Engineer: The target is chemotaxis protein CheX from Bacillaceae.

Target sequence: MTTDAQKRTEAVTYLLNGTLTSIQNVIPMNLNIQKPNDLKQDPIIKFGVLIGITGDIKGKLILSAQSSVFSSIGESMYGMKLEGEMLTSFSGELGNMIAGGISTINDSNDLETNITAPTIMEGNTTIKGYEKAIQLNVEVEDKGEIEVYLLLD

Starting minibinder: NEIEIEEGKSKLRQYGSNSFPFLLAIYKIGEEFGMSEEEVDELVQEALKKDPEDTKEFKEMLKEFLEERFGYSKEELKKILKFVDEVLEELRQ

The predicted pose of the binder on its target:
Amino acid sequence: MTTDAQKRTEAVTYLLNGTLTSIQNVIPMNLNIQKPNDLKQDPIIKFGVLIGITGDIKGKLILSAQSSVFSSIGESMYGMKLEGEMLTSFSGELGNMIAGGISTINDSNDLETNITAPTIMEGNTTIKGYEKAIQLNVEVEDKGEIEVYLLLD
Amino acid sequence: NEIEIEEGKSKLRQYGSNSFPFLLAIYKIGEEFGMSEEEVDELVQEALKKDPEDTKEFKEMLKEFLEERFGYSKEELKKILKFVDEVLEELRQ
Repeated sequence: MTTDAQKRTEAVTYLLNGTLTSIQNVIPMNLNIQKPNDLKQDPIIKFGVLIGITGDIKGKLILSAQSSVFSSIGESMYGMKLEGEMLTSFSGELGNMIAGGISTINDSNDLETNITAPTIMEGNTTIKGYEKAIQLNVEVEDKGEIEVYLLLD
Repeated sequence: NEIEIEEGKSKLRQYGSNSFPFLLAIYKIGEEFGMSEEEVDELVQEALKKDPEDTKEFKEMLKEFLEERFGYSKEELKKILKFVDEVLEELRQ
């Protein structure tokens, strides 16, 4: 009775709910999480992090924001301004923490998933080749916005 | 099923799993012990090149680099390495 479309809908729901919960658990700032939307066009990432999710649920998580937003989050967590290599390495660590939280939440739902090493994207990276994508915007206090992309096969 | 990434004028990078904590420790060492921006930058680049896997490798890299490159004494190194333990312990909340 379960179709491929129904299986994809379940995967999207788990990834979306896990992502929402993990972001709120990881980022120690006030967040305004906006309504998820289907993508209108391929994302262009100027600064961001890509993390693969494998196992029972397969997909990719992308966090995209101006680098100053990542720096503000890092400052909230560690009490210092982050620039250069510190900022890019922290951005990867933030992605790891969020995706790790998703994996932990999936485990509590009897879904076994793993995350891949983060890939930092700087400049203009266009994301293509996905079959389904959800965009979720997260306002981080008055610091700016994170565009969250959930991509599935 | 692979997502395609169309590379334009972008840079793709990956970091080791402990890169951020070790780089943070280097910056805190620089602040605590009054290192110049150039010295801190050289340490950062050495850590990125060596990509130490754990605290033991990181401390060995620090000891070797600070002694050979910057001429730190054994007493100075002892203080710095003790401080590194404090910083990394604090980060592992």

Analyst: The structures and binding outcomes here are all predictions, with no measurements behind them.

Engineer: What do E2P and E6D do in the binder's N-terminal loop?

Analyst: Predicted affinity is lower, so the starting design remains the baseline. The shorter D6 loses a salt bridge to target K128 and a backbone hydrogen bond to target T126. Proline may also constrain the loop, so either edit could be responsible.

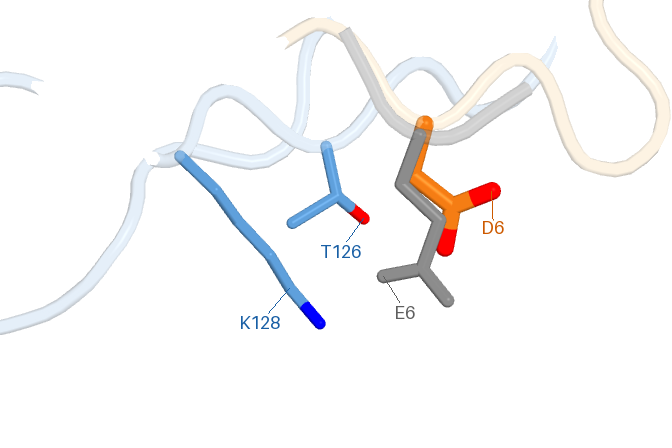
E6D beside target T126 and K128, with the old side chain gray, the new one orange and target residues blue. Dashes in these pictures mark polar contacts in a single prediction; the description keeps to bonds found in a majority of the models.

Engineer: How about K11V in the strand and L24F in the first helix?

Analyst: The variant is about level in silico and is not kept. V11 retains the backbone hydrogen bond to target E122, which needs no particular side chain. F24 covers the same hydrophobic patch as leucine: target Y78, M80 and M86.

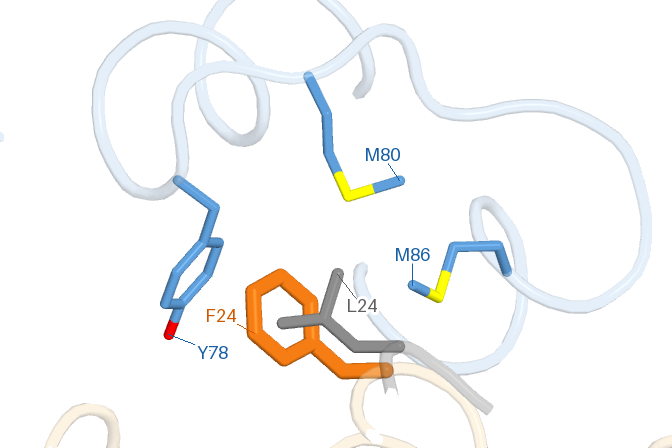
L24F with target Y78, M80 and M86.

Engineer: And E6N with Y27H, in the first helix?

Analyst: This is a better predicted binder and becomes the baseline. N6 hydrogen-bonds to target T126, while the smaller H27 rests on target M86. The salt bridge to target K128 is again absent, so it appears dispensable, but the contacts don't clearly explain the gain.

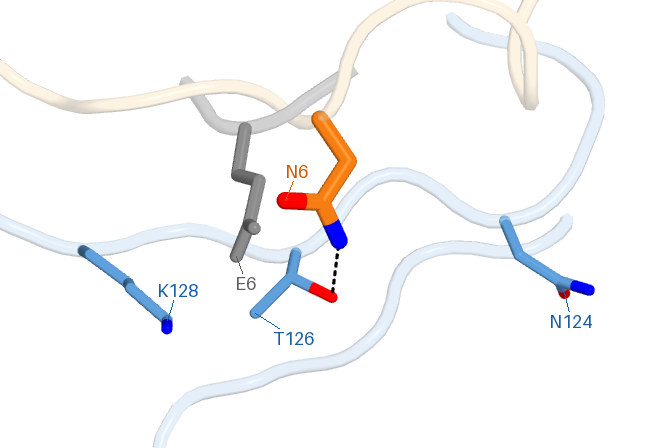
E6N with target N124, T126 and K128.

Engineer: What follows from I5E in the loop, R13L in the strand and L23W in the first helix?

Analyst: Predicted affinity is far lower, and no reliable complex emerges. In the baseline, I5 touches target T125, while R13 forms a salt bridge to target E85 and L23 lies against that glutamate. Removing the charge partner or crowding that spot could each hurt.

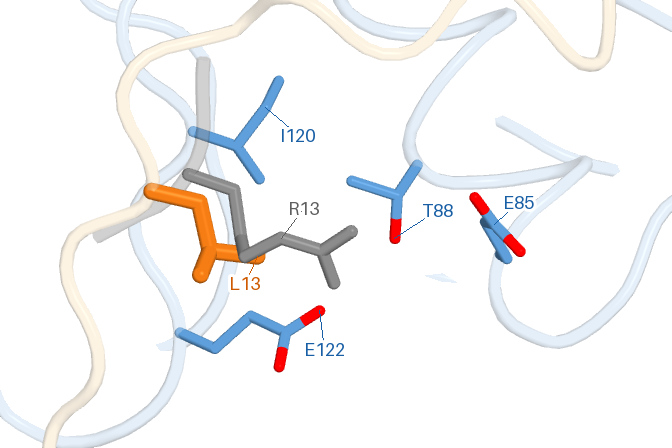
R13L with target E85, T88, I120 and E122.

Engineer: What about I5T with L23R?

Analyst: It is also far inferior by the score, with no dependable placement on the target. Arginine might complement target E85 in charge yet be too long here. Losing the hydrophobic I5, as in the previous variant, is another possible cause.

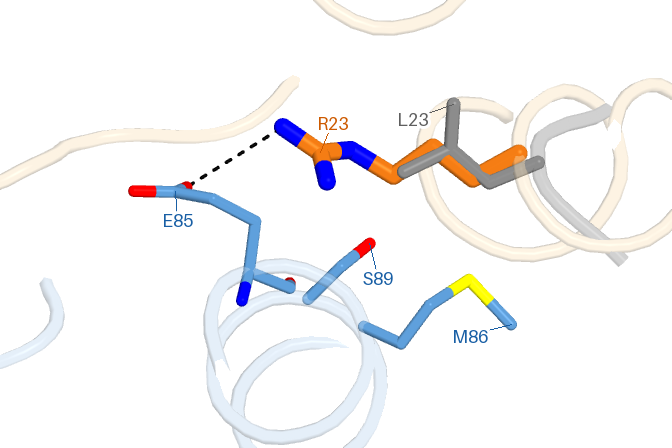
L23R with target E85, M86 and S89.

Engineer: How does L12T, in the strand, fare with L23I?

Analyst: The pair underperforms in silico. T12 still meets target T119 and M121, though with less hydrophobic surface, and I23 shifts from target E85 to M86. Either change might account for the decline.

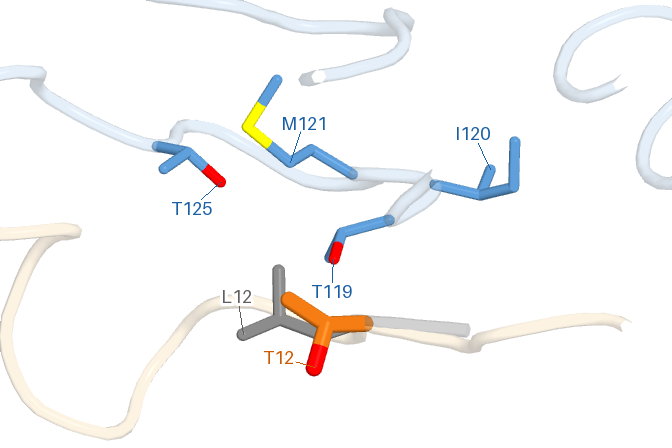
L12T with target T119, I120, M121 and T125.

Engineer: And the loop edit I3W with L12N?

Analyst: That makes a far poorer predicted binder. W3 trades target L151 for L50, while N12 keeps target M121 but loses T119. Binder S10 also comes off target T125, suggesting that the bulky ring or the polar amide unsettles this stretch.

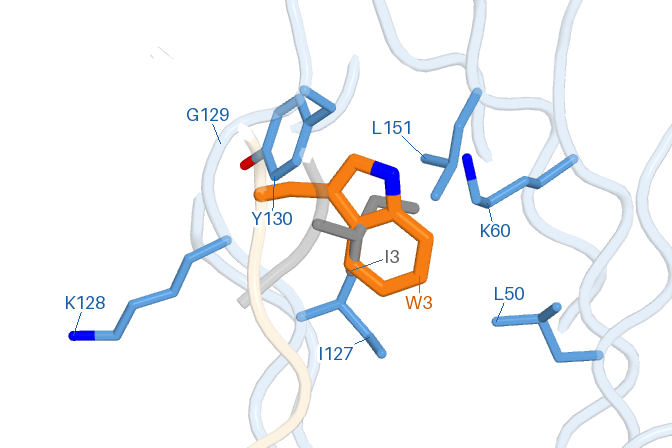
I3W with target L50, K60, I127 and L151.

Engineer: What happens with E2Q and, in the second helix, L48M?

Analyst: Predicted affinity is much lower. Position 2 only grazes the target before and after. M48 largely loses leucine's contact with target E85, and binder S10 leaves target G123, but these small shifts hardly explain so large a drop.

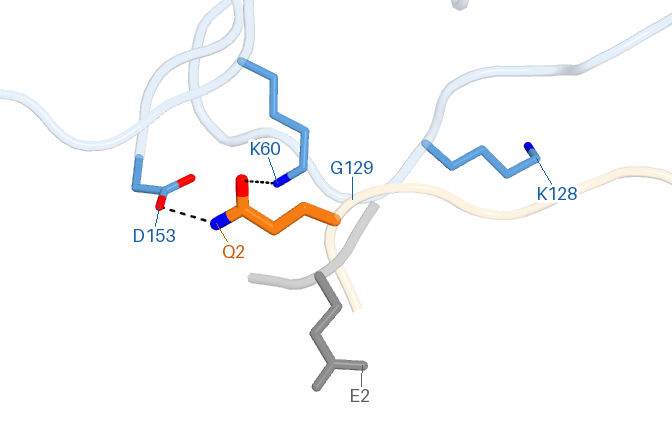
E2Q with target K60, K128, G129 and D153.

Engineer: How about R13N with F20A, in the first helix?

Analyst: The variant underperforms badly in silico, and its binding geometry is uncertain. The baseline's F20 ring nestles among target Y78, L82, S89, F90 and E93, a space alanine cannot fill. Asparagine also lacks the charge to pair with target E85, so both losses may matter.

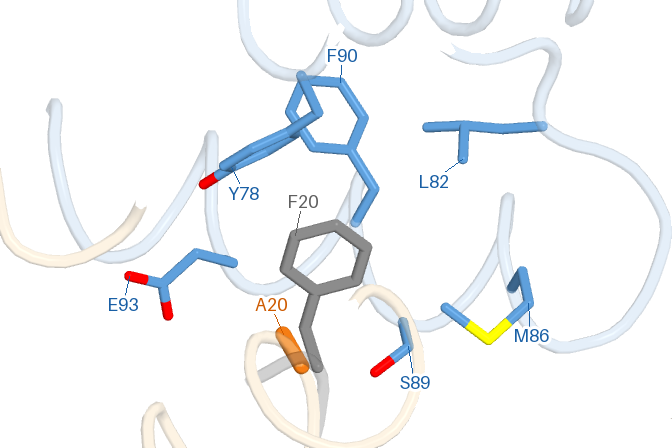
F20A with target Y78, L82, S89, F90 and E93.

Engineer: And F20G with Q45T, in the second helix?

Analyst: Again predicted affinity is far lower, without a credible bound arrangement. Q45 only brushes target E85 in the baseline, which makes F20G the likelier cause. Glycine removes the ring and tends to destabilize helices.

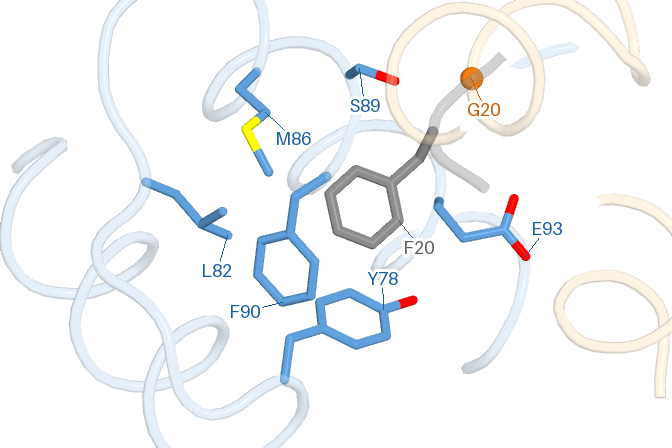
F20G with target Y78, L82, S89, F90 and E93.

Engineer: What do E2D, L23Q and L48A do together?

Analyst: They outperform the baseline in silico, and all three carry forward. Q23 hydrogen-bonds to target E85 and S89, which leucine's side chain cannot do. A48 still touches target E85 and may leave room for that arrangement, while D2 stays peripheral. The new bonds plausibly help, though no edit is isolated.

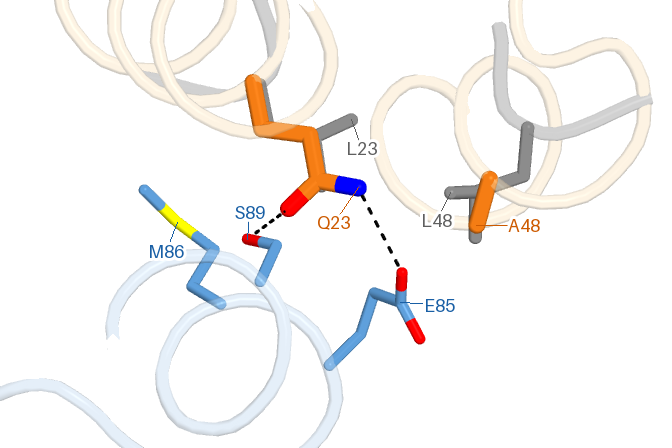
L23Q and L48A with target E85, M86 and S89.

Engineer: What about the strand neighbors L12W and R13Y?

Analyst: The result is inferior by the score. W12 retains contact with target T119 and M121. Y13 keeps the backbone bond to target I120 and adds a hydrogen bond to target E122, but that may not repay the lost salt bridge to target E85.

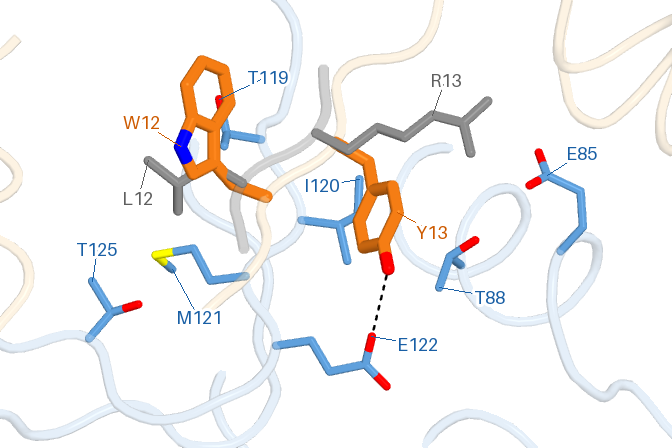
R13Y and L12W with target E85, T119, I120, M121 and E122.

Engineer: How do N6Y and L24K fare?

Analyst: They give a much poorer predicted binder. Y6 only skims target T126, and binder Q23 no longer lies snugly against target E85. K24 still reaches target Y78, but its charge probably suits that hydrophobic patch less than leucine or phenylalanine does.

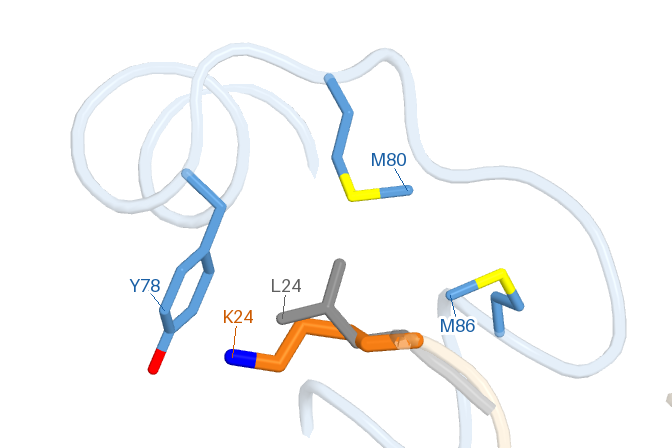
L24K with target Y78, M80 and M86.

Engineer: And Y15Q, in the loop after the strand, with L91I in the fourth helix?

Analyst: Predicted affinity is higher, making this the baseline. Q15 exchanges tyrosine's hydrogen bonds to target E85 and T88 for one to the backbone of target S89, while keeping the backbone bond to target P118. Position 91 has no stable target contact before or after, so the slimmer glutamine is the likelier contributor, though that is unproven.

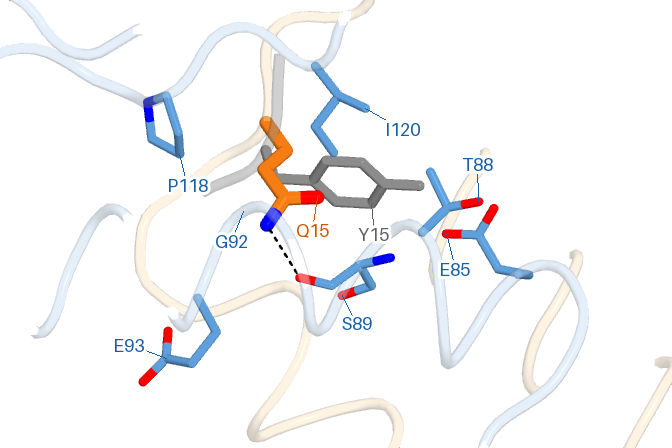
Y15Q with target E85, T88, S89, P118 and I120.

Engineer: What comes of H27L with V44N, in the second helix?

Analyst: By the score, it is far inferior. L27 keeps the baseline histidine's contacts with target M80 and M86, but N44 loses valine's hold on target E85 and M86. Binder Q23 also loses its bond to target E85, so valine may help support that region.

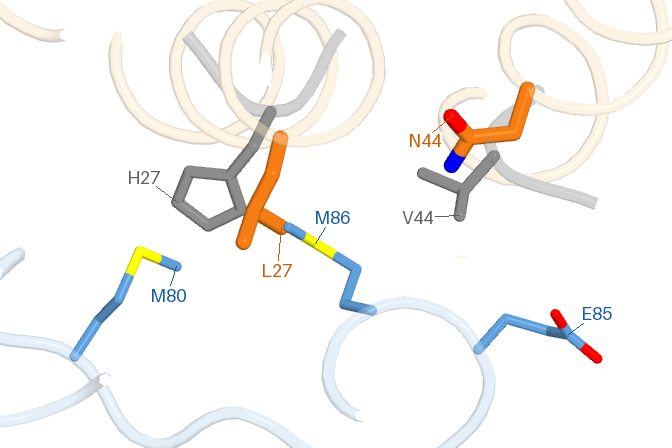
H27L and V44N with target M80, E85 and M86.

Engineer: How about H27Y with F58K, in the third helix?

Analyst: This variant underperforms by a wide margin in silico. The contacts don't explain it, since Y27 still meets target M80 and M86 and position 58 has no lasting target contact. Replacing phenylalanine with lysine might disturb the binder's own fold.

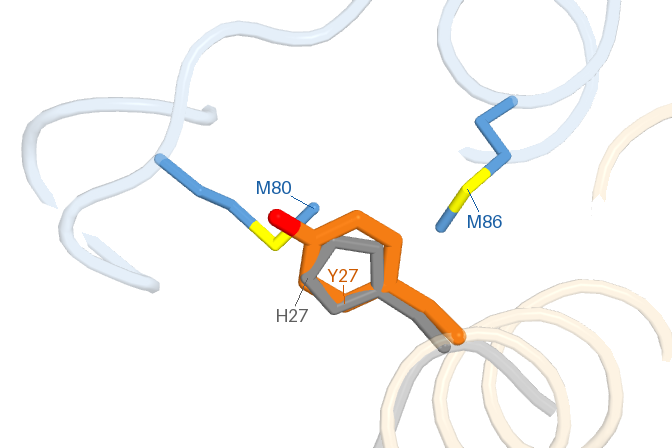
H27Y with target M80 and M86.

Engineer: What about E4K in the loop, L12V, and S19T in the first helix?

Analyst: Predicted affinity is essentially unchanged, and the baseline stays. K4 touches target K128 but loses the backbone bond, V12 loosens against target M121, and T19 drops a hydrogen bond to target S89. Binder Q23 regains contact with target M86, which may compensate.

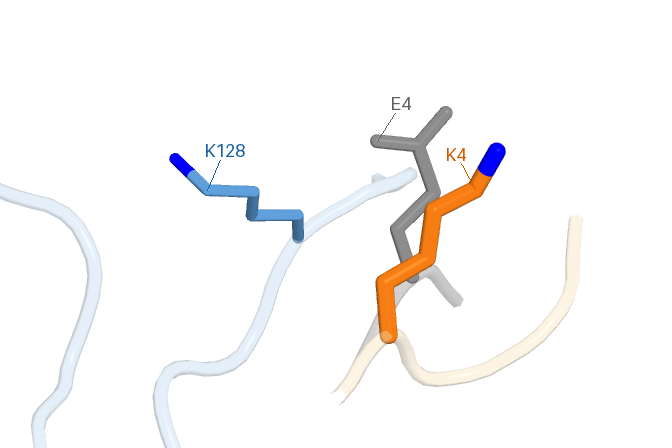
E4K with target K128.

Engineer: Which design is best overall?

Analyst: The one carrying E2D, E6N, Y15Q, L23Q, Y27H, L48A and L91I. It is a far better predicted binder than the start, with a confidently modelled interface.

Final sequence: NDIEINEGKSKLRQQGSNSFPFQLAIHKIGEEFGMSEEEVDELVQEAAKKDPEDTKEFKEMLKEFLEERFGYSKEELKKILKFVDEVLEEIRQ

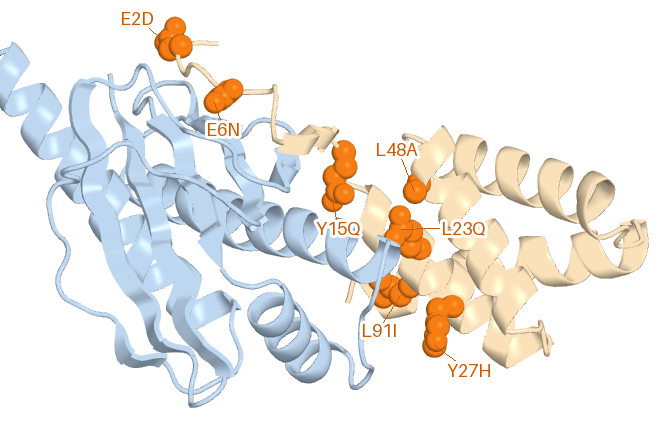
The final complex, with the target pale blue, the binder pale orange and side chains that differ from the start as orange spheres.

Engineer: What does this target want from a binder?

Analyst: The predictions favor a strand that pairs its backbone with target I120 and E122, beside a helix that sets aromatic F20 against target Y78, L82 and F90. Around target E85, they favor positively charged R13, hydrogen-bonding Q23, nonpolar V44 and small A48. Binder Q15 supplies an amide for the backbone of target S89, and H27 covers target M80 and M86. Elsewhere on the binder, isoleucines at 3 and 5, a medium aliphatic residue at 12 and a hydrophobe at 24 fit well.

Because the edits come in groups, these preferences are inferences. The predictions argue against removing the binder's F20 ring or R13 charge, placing tryptophan or arginine at 23, adding lysine at 24, or making positions 5, 12 and 44 polar.